Our target was the signal transduction histidine kinase CheA, with this sequence: MPNDRKNWLQRFPEFLTEAETLLAKSEECLSHLQLINNDKDAIDCMLSSLLKLANKANALALEAVSEFSLHIHGLLSHAQNHMELHDQALEALKDCFTLMAWQLELVDPATGQLGLDNSEQTSLIEAFALQVGQNPCEILTAAPPLSLLTYSQKQA

The starting design was an 88-residue minibinder: NRGLQRFLERILLPPIRIYERPLRFFRRILKRVVREKLELERRGELSPELEEEFNEEIRFLLRIATAVAREKSYPEIALERVRRAFGN

In silico complex, binder last:
Amino acid sequence: MPNDRKNWLQRFPEFLTEAETLLAKSEECLSHLQLINNDKDAIDCMLSSLLKLANKANALALEAVSEFSLHIHGLLSHAQNHMELHDQALEALKDCFTLMAWQLELVDPATGQLGLDNSEQTSLIEAFALQVGQNPCEILTAAPPLSLLTYSQKQA
Amino acid sequence: NRGLQRFLERILLPPIRIYERPLRFFRRILKRVVREKLELERRGELSPELEEEFNEEIRFLLRIATAVAREKSYPEIALERVRRAFGN
Repeated sequence: MPNDRKNWLQRFPEFLTEAETLLAKSEECLSHLQLINNDKDAIDCMLSSLLKLANKANALALEAVSEFSLHIHGLLSHAQNHMELHDQALEALKDCFTLMAWQLELVDPATGQLGLDNSEQTSLIEAFALQVGQNPCEILTAAPPLSLLTYSQKQA
Repeated sequence: NRGLQRFLERILLPPIRIYERPLRFFRRILKRVVREKLELERRGELSPELEEEFNEEIRFLLRIATAVAREKSYPEIALERVRRAFGN
């Protein structure tokens, strides 16, 4: 619909600015955690930023970004409650933020479509989940688009 | 796609002197490949086989761009991809 395109063209640049700010803040908190393990304020800052990012992405129907942010949020909350943010977990989290930065850069500004399949974010969520002692299958089964990626790979 | 692999090979191995900022070069290529995939999908011309070929190359380009951002040698990574594509 024409009004949806105009609304998108207005809202997406504002979203992108806000999302890049939230991601930069999350990366700053991650850097702090690499120096001071399990700093509750840094983890809470990341949790708040990731939830805001997920909500803003969801409002624009950017499902891949929203779901990725929510999965990271859930794993980070679990790791905080169980004191499992070891160096390897922080590296896995850093890899997640790196891919999220690419997702934001690669969203088509005219249409909102993301040309990345979900295989990369699935792999990174699996790696992060393993590092924080959580079952990847339980996390990923809450994200139906992941079954579509598996289907696409079988057809190749 | 048979042509997509060879096309990416030719643009991934340019002389370093042409590109003073390799990350900027790979970022531009990644964006172009992603846009091309999306345009084919919008026009209904993206078969499942072609989509998987695009996805494989996009994953490869993401690995290169990340490695370049971390100051790893991109020619060695790109050459290994080419060698694997030819079956050694």

The site had a hydrophobic center, formed by target residues L99, W102 and L106, with acidic side chains around it. The binder laid two helices across it. From the first, L30 and V34 reached the center, and from the second, L62 and A65. Around them, binder R27 and K31 formed salt bridges with target E105, binder R59 with target D117, and binder R70 with target D95. Binder K37 and L38 met a target loop at G115.

All structures and binding effects here were computed, and none was measured.

## Trial 1: N55S

Consider N55S, which was predicted to worsen binding relative to the starting design. On the binder's second helix, N55 had rested against target D117. The shorter serine hardly reached that residue, and the binder shifted its pose. The asparagine may have helped to seat this edge of the interface, and it stayed.

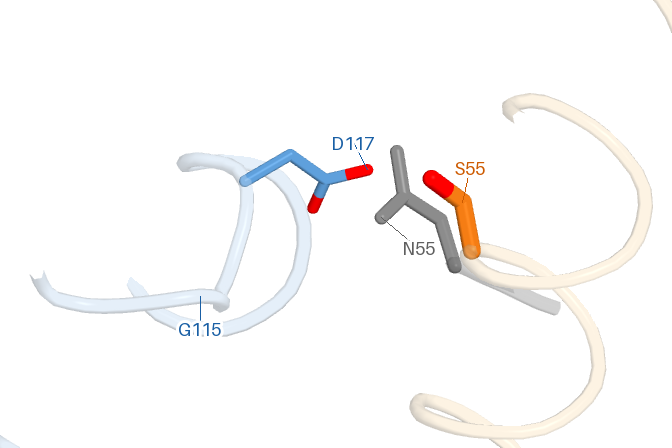
N55S near target G115 and D117, with the old side chain in gray, the new one in orange and target residues in blue. Each close-up shows one of several predicted models, with close polar atoms joined by dashes; the text goes by what most predictions agree on, which may be fewer bonds.

## Trial 2: P75F

Put simply, P75F made the modelled binder stick more tightly. Neither residue at this second-helix position made steady contact with the target. Nearby, however, binder T66 gained contact with target D95, binder Y74 hydrogen-bonded to target E91, and binder I77 met target Q34, while binder L30 and L62 gave up some packing. Proline disrupts helical hydrogen bonding, so its removal plausibly let this stretch settle against the target. This became the best design so far.

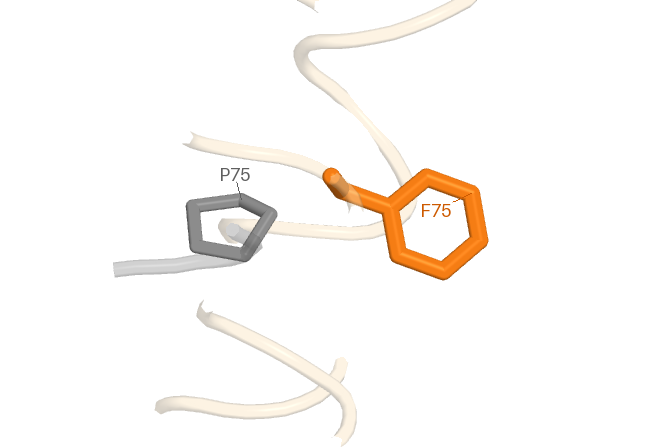
P75F, with the old binder laid onto the new pose and no target residue close enough to draw.

## Trial 3: R70Q

The predicted effect of R70Q on binding was detrimental. Binder R70, on the second helix, had paired its positive charge with target D95, whereas the neutral glutamine only grazed target E91 and D95. The hydrogen bond from binder Y74 and the D95 contact from binder T66 also disappeared. The salt bridge may have steadied its neighbors, and R70 was retained.

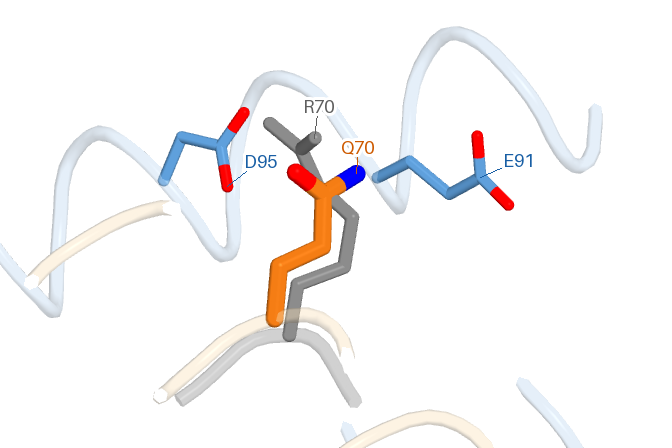
R70Q beside target E91 and D95.

## Trial 4: L30R and V34A

Consider L30R with V34A, a pair predicted to make binding far worse. These first-helix residues had covered target W102 and L106, respectively. Afterward the binder could not be placed with confidence, so we have no new contacts to inspect. Putting a charge against a hydrophobic patch while shrinking its neighbor was a likely cause, though the two effects could not be separated. Both were discarded.

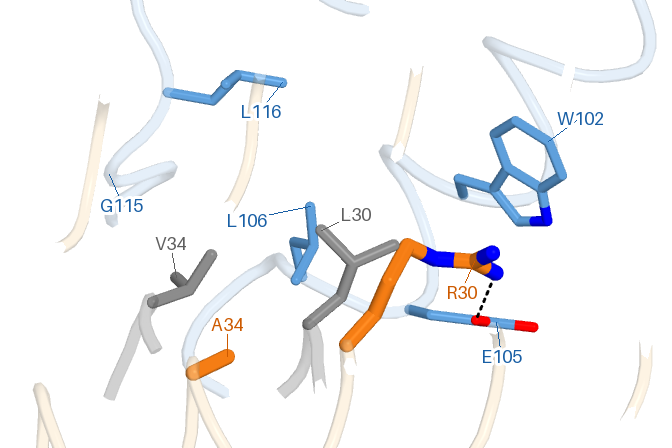
L30R and V34A, with target W102, E105, L106, G115 and L116.

## Trial 5: A69L and R70T

In short, A69L with R70T left the binder's predicted grip about as it was. Leucine at binder position 69 only brushed target T98, as alanine had, and T70 lost the salt bridge to target D95. Other contacts rearranged: some packing went, but binder R59 and T66 gained hydrogen bonds to target S119 and W102, respectively. Those gains may have offset the missing bridge. Neither mutation was kept.

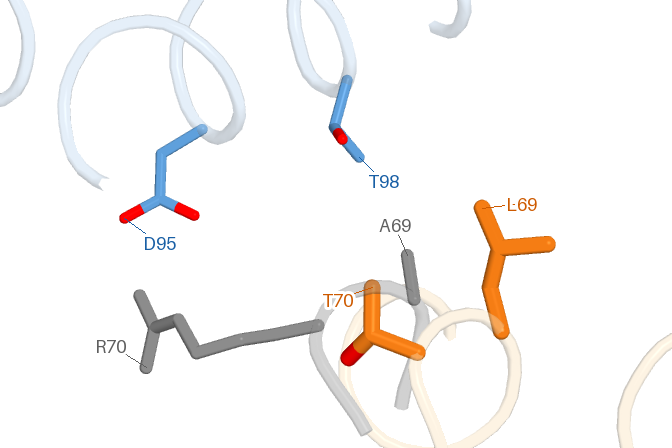
R70T and A69L near target D95 and T98.

## Trial 6: K37M and I77R

The computed effect of K37M with I77R was unfavorable. On the first helix, methionine still touched target G115 but could not replace lysine's hydrogen bond to its backbone. On the second, R77 kept isoleucine's contact with target Q34, adding a hydrogen bond there and a salt bridge to target E91. Packing elsewhere on that helix was lost. The new polar contacts apparently did not cover the losses, and the pair was dropped.

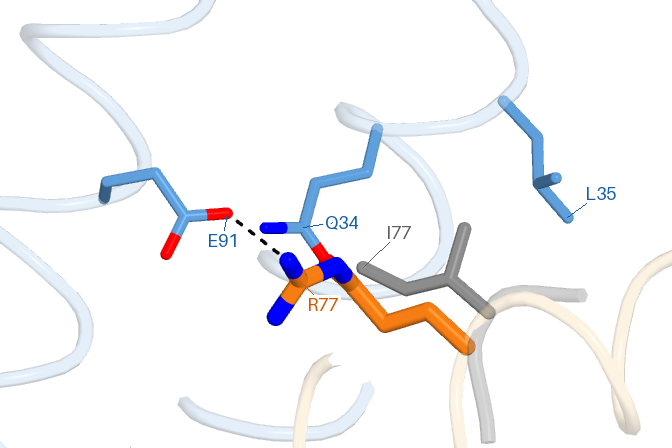
I77R with target Q34, L35 and E91.

## Trial 7: R42E and Y74R

Now take R42E with Y74R, which left predicted binding about the same. Binder position 42, on the first helix, had no stable target contact either way. At binder position 74, tyrosine's packing and hydrogen bond with target E91 gave way to a salt bridge, perhaps an even exchange. The best design so far still carried only P75F.

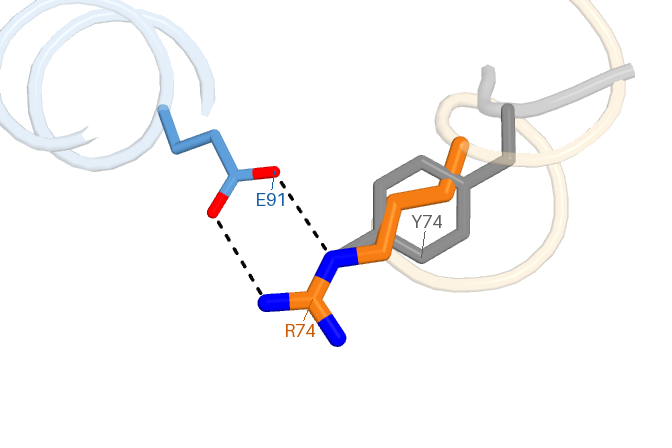
Y74R beside target E91.

## Trial 8: T66V

Put simply, T66V made the binder hold on more tightly in the prediction. This second-helix threonine had touched target D95 and T98; valine kept only D95, and some packing against target D117 and E120 went too. The contacts therefore did not explain the gain. Valine replaces a hydroxyl with a methyl group, which might have made it easier to bury. T66V was carried forward alongside P75F.

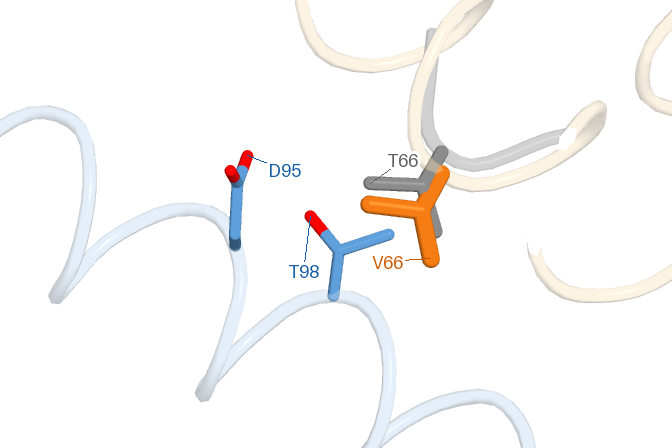
T66V near target D95 and T98.

## Trial 9: N55R

The effect of N55R on modelled binding was harmful. By now, binder N55 only skimmed target G115 and D117, whereas arginine lay against D117 and formed a salt bridge with it. That looked attractive, so again the contacts offered no explanation. Possibly the bridge did not repay the cost of immobilizing a long side chain. Asparagine stayed, having outperformed both a smaller and a larger replacement.

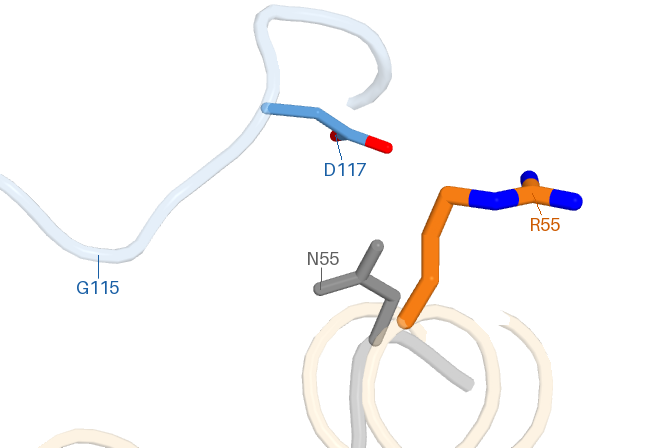
N55R beside target G115 and D117.

## Trial 10: V34M and V66H

Consider V34M with V66H, which weakened predicted binding. Binder M34 reached beyond target L106 to the loop residues L114, G115 and L116. Binder H66 added target T98 and L99 to valine's D95 contact and hydrogen-bonded to the D95 backbone. Meanwhile, binder K31 lost its packing on target E105, as did binder E80 on target L35. The extra bulk may have disturbed the wider fit, and both valines remained.

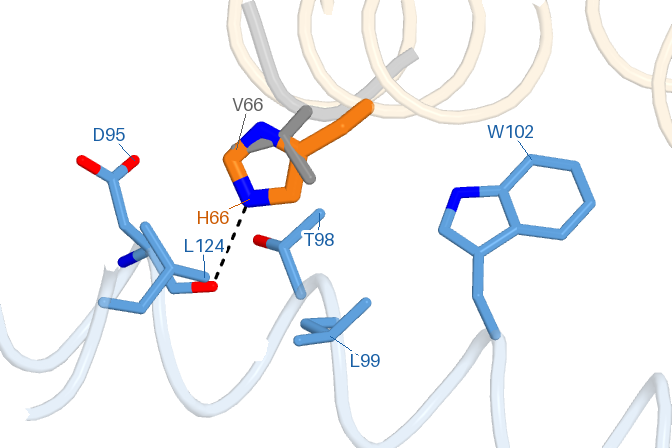
V66H among target D95, T98, L99, W102 and L124.

## Trial 11: F26Y and R42K

In plain terms, F26Y with R42K was expected to leave the binder sticking much as before. On the first helix, tyrosine at position 26 scarcely met target W102, just like phenylalanine. Binder K42 found a new salt bridge to target D108, and binder R84 a hydrogen bond to target H32. Such peripheral contacts may have been worth little in competition with water. Neither mutation was adopted.

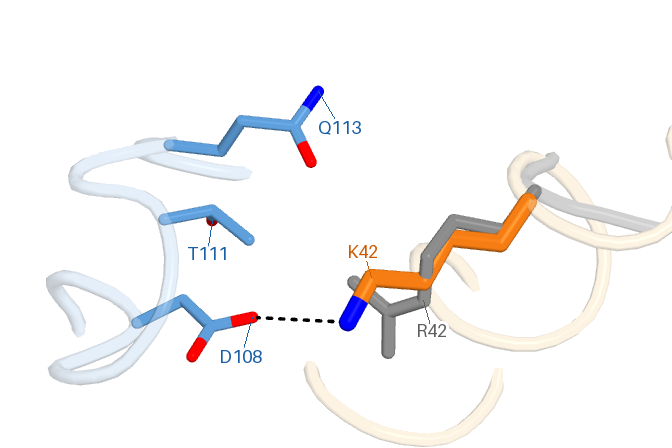
R42K with target D108, T111 and Q113.

## Trial 12: L62Y

The predicted effect of L62Y was severely detrimental. Binder L62 sat on the second helix at the heart of the site, against target L99, L116 and E120. Tyrosine kept those partners and added target W102, so lost contacts were not the explanation. More likely, its large, rigid ring fitted poorly in a space that suited leucine. L62 was retained.

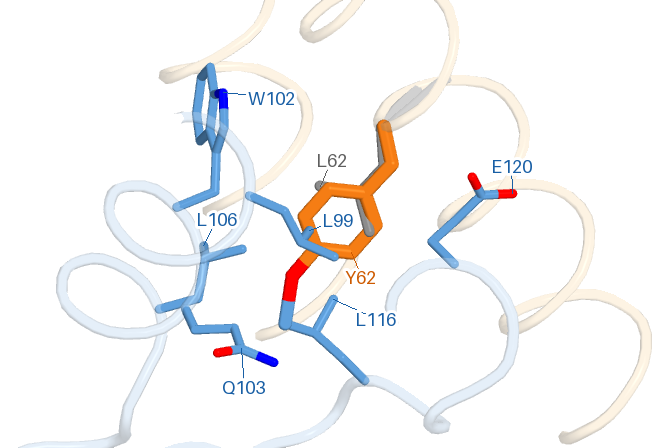
L62Y among target L99, W102, Q103, L106, L116 and E120.

## Trial 13: L38Q and L62Q

Take L38Q with L62Q, which made little difference to computed binding. Binder Q38 traded leucine's contacts with target Q113 and G115 for packing on target D108 and backbone hydrogen bonds to target L106 and L114. Binder Q62 still met target L99 and E120, lost L116, and hydrogen-bonded to target Q103. Elsewhere, binder K31 lost its salt bridge. In this pairing, position 62 tolerated polarity, suggesting that tyrosine's problem had been size or shape. Both leucines stayed.

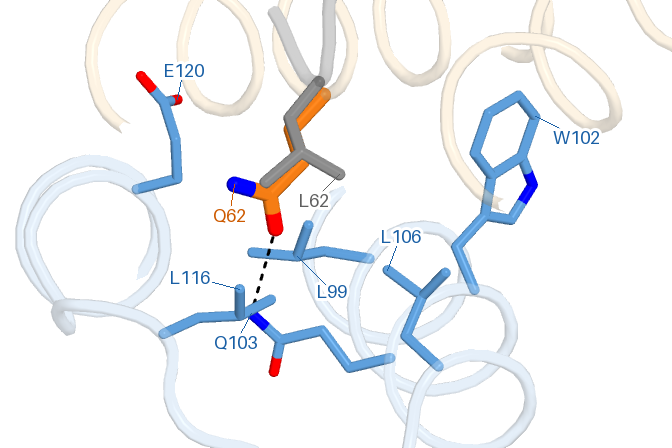
L62Q among target L99, W102, Q103, L106, L116 and E120.

## Trial 14: F26I and Y74R

Simply put, F26I with Y74R tightened predicted binding. Binder I26 settled against target W102, which phenylalanine had only grazed, and binder R74 replaced tyrosine's packing on target E91 with a salt bridge. Binder V66 also reached target L124, while binder V34 left target L106. Y74R had appeared in a neutral pair earlier, which hinted at a role for isoleucine, but the background differed and neither mutation was tested alone. Both entered the best design so far.

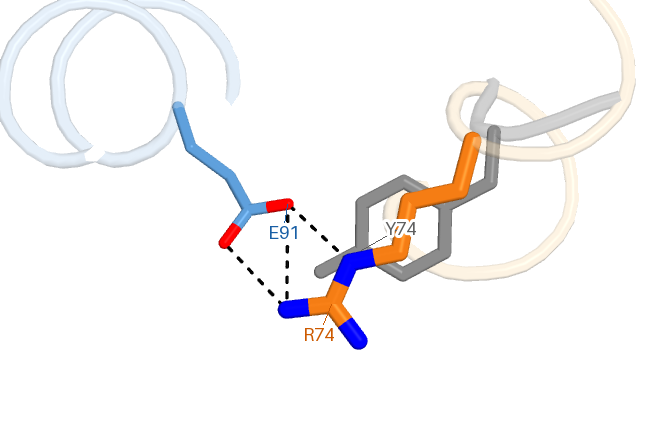
Y74R with target E91.

## Trial 15: R59K and R70L

The effect of R59K with R70L on predicted binding was strongly unfavorable. Binder R59 had bridged to target D117; lysine, despite its matching charge, merely rested on target E120. Binder L70 touched target K94 in place of arginine's bridge to D95, and the bridge from binder R74 to target E91 vanished as well. The second helix probably suffered from losing charge pairs on both sides of the hydrophobic center. Both mutations were rejected.

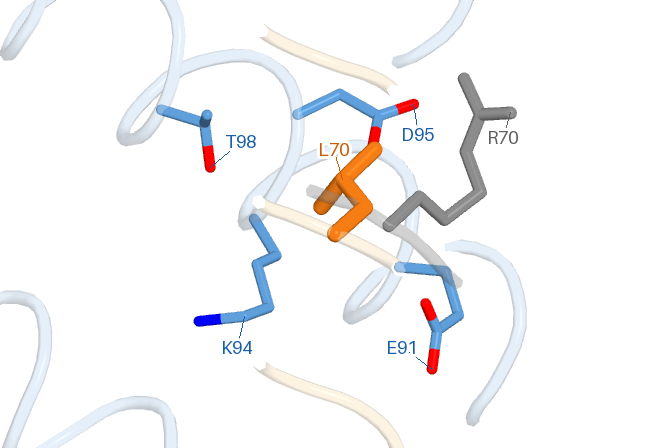
R70L near target E91, K94, D95 and T98.

## Trial 16: P14A and A69G

Consider P14A with A69G, which was predicted to improve binding. Binder position 14 had no steady target contact before or after, and glycine at binder position 69 gave up alanine's faint touch on target T98. Binder V66 gained contact with target L99. Removing a proline might have regularized the first helix, or glycine might have let the second sit closer, but the contacts could not settle this. Both mutations were kept.

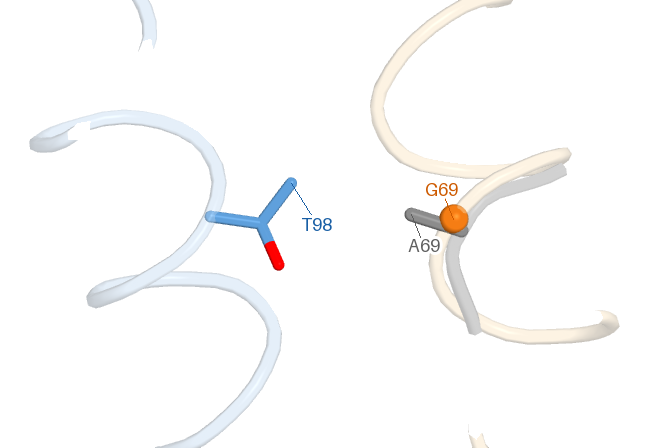
A69G beside target T98.

## The overall best design

The overall best design combined P14A, F26I, T66V, A69G, Y74R and P75F. It had a confidently modelled interface and was predicted to bind far better than the start.

Here is its sequence: NRGLQRFLERILLAPIRIYERPLRFIRRILKRVVREKLELERRGELSPELEEEFNEEIRFLLRIAVAVGREKSRFEIALERVRRAFGN

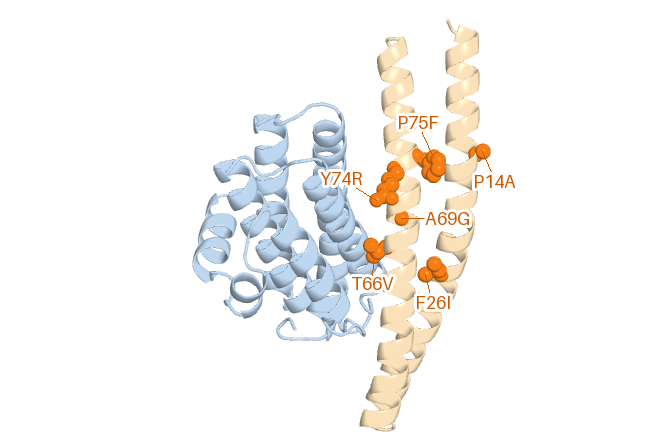
The whole final complex, with the target in pale blue, the binder in pale orange and side chains that differ from the start as orange spheres.

So what did this target want? At the center, the predictions favored hydrophobic side chains of modest size: binder L30 and A65 on target W102, binder L62 among target L99, W102 and L116, and binder V66 against target L99 and L124. Around them, they favored arginines facing acids, with binder R27, R59, R63, R70 and R74 paired with target E105, D117, E120, D95 and E91, respectively. Binder K37 and L38 held the target loop at G115, while binder I77, E80, R81 and R84 extended the interface to target Q34 and L35. Both trials that removed a helical proline also improved the prediction, although only P75F was tested alone.

The predictions argued against a bulky ring at binder position 62, against replacing N55 with serine or arginine, against stripping hydrophobic cover from positions 30 and 34 together, and against giving up the second helix's salt bridges without compensation. They did not reliably reward extra contacts, and tended to favor a compact hydrophobic center with its surrounding charge pairs intact.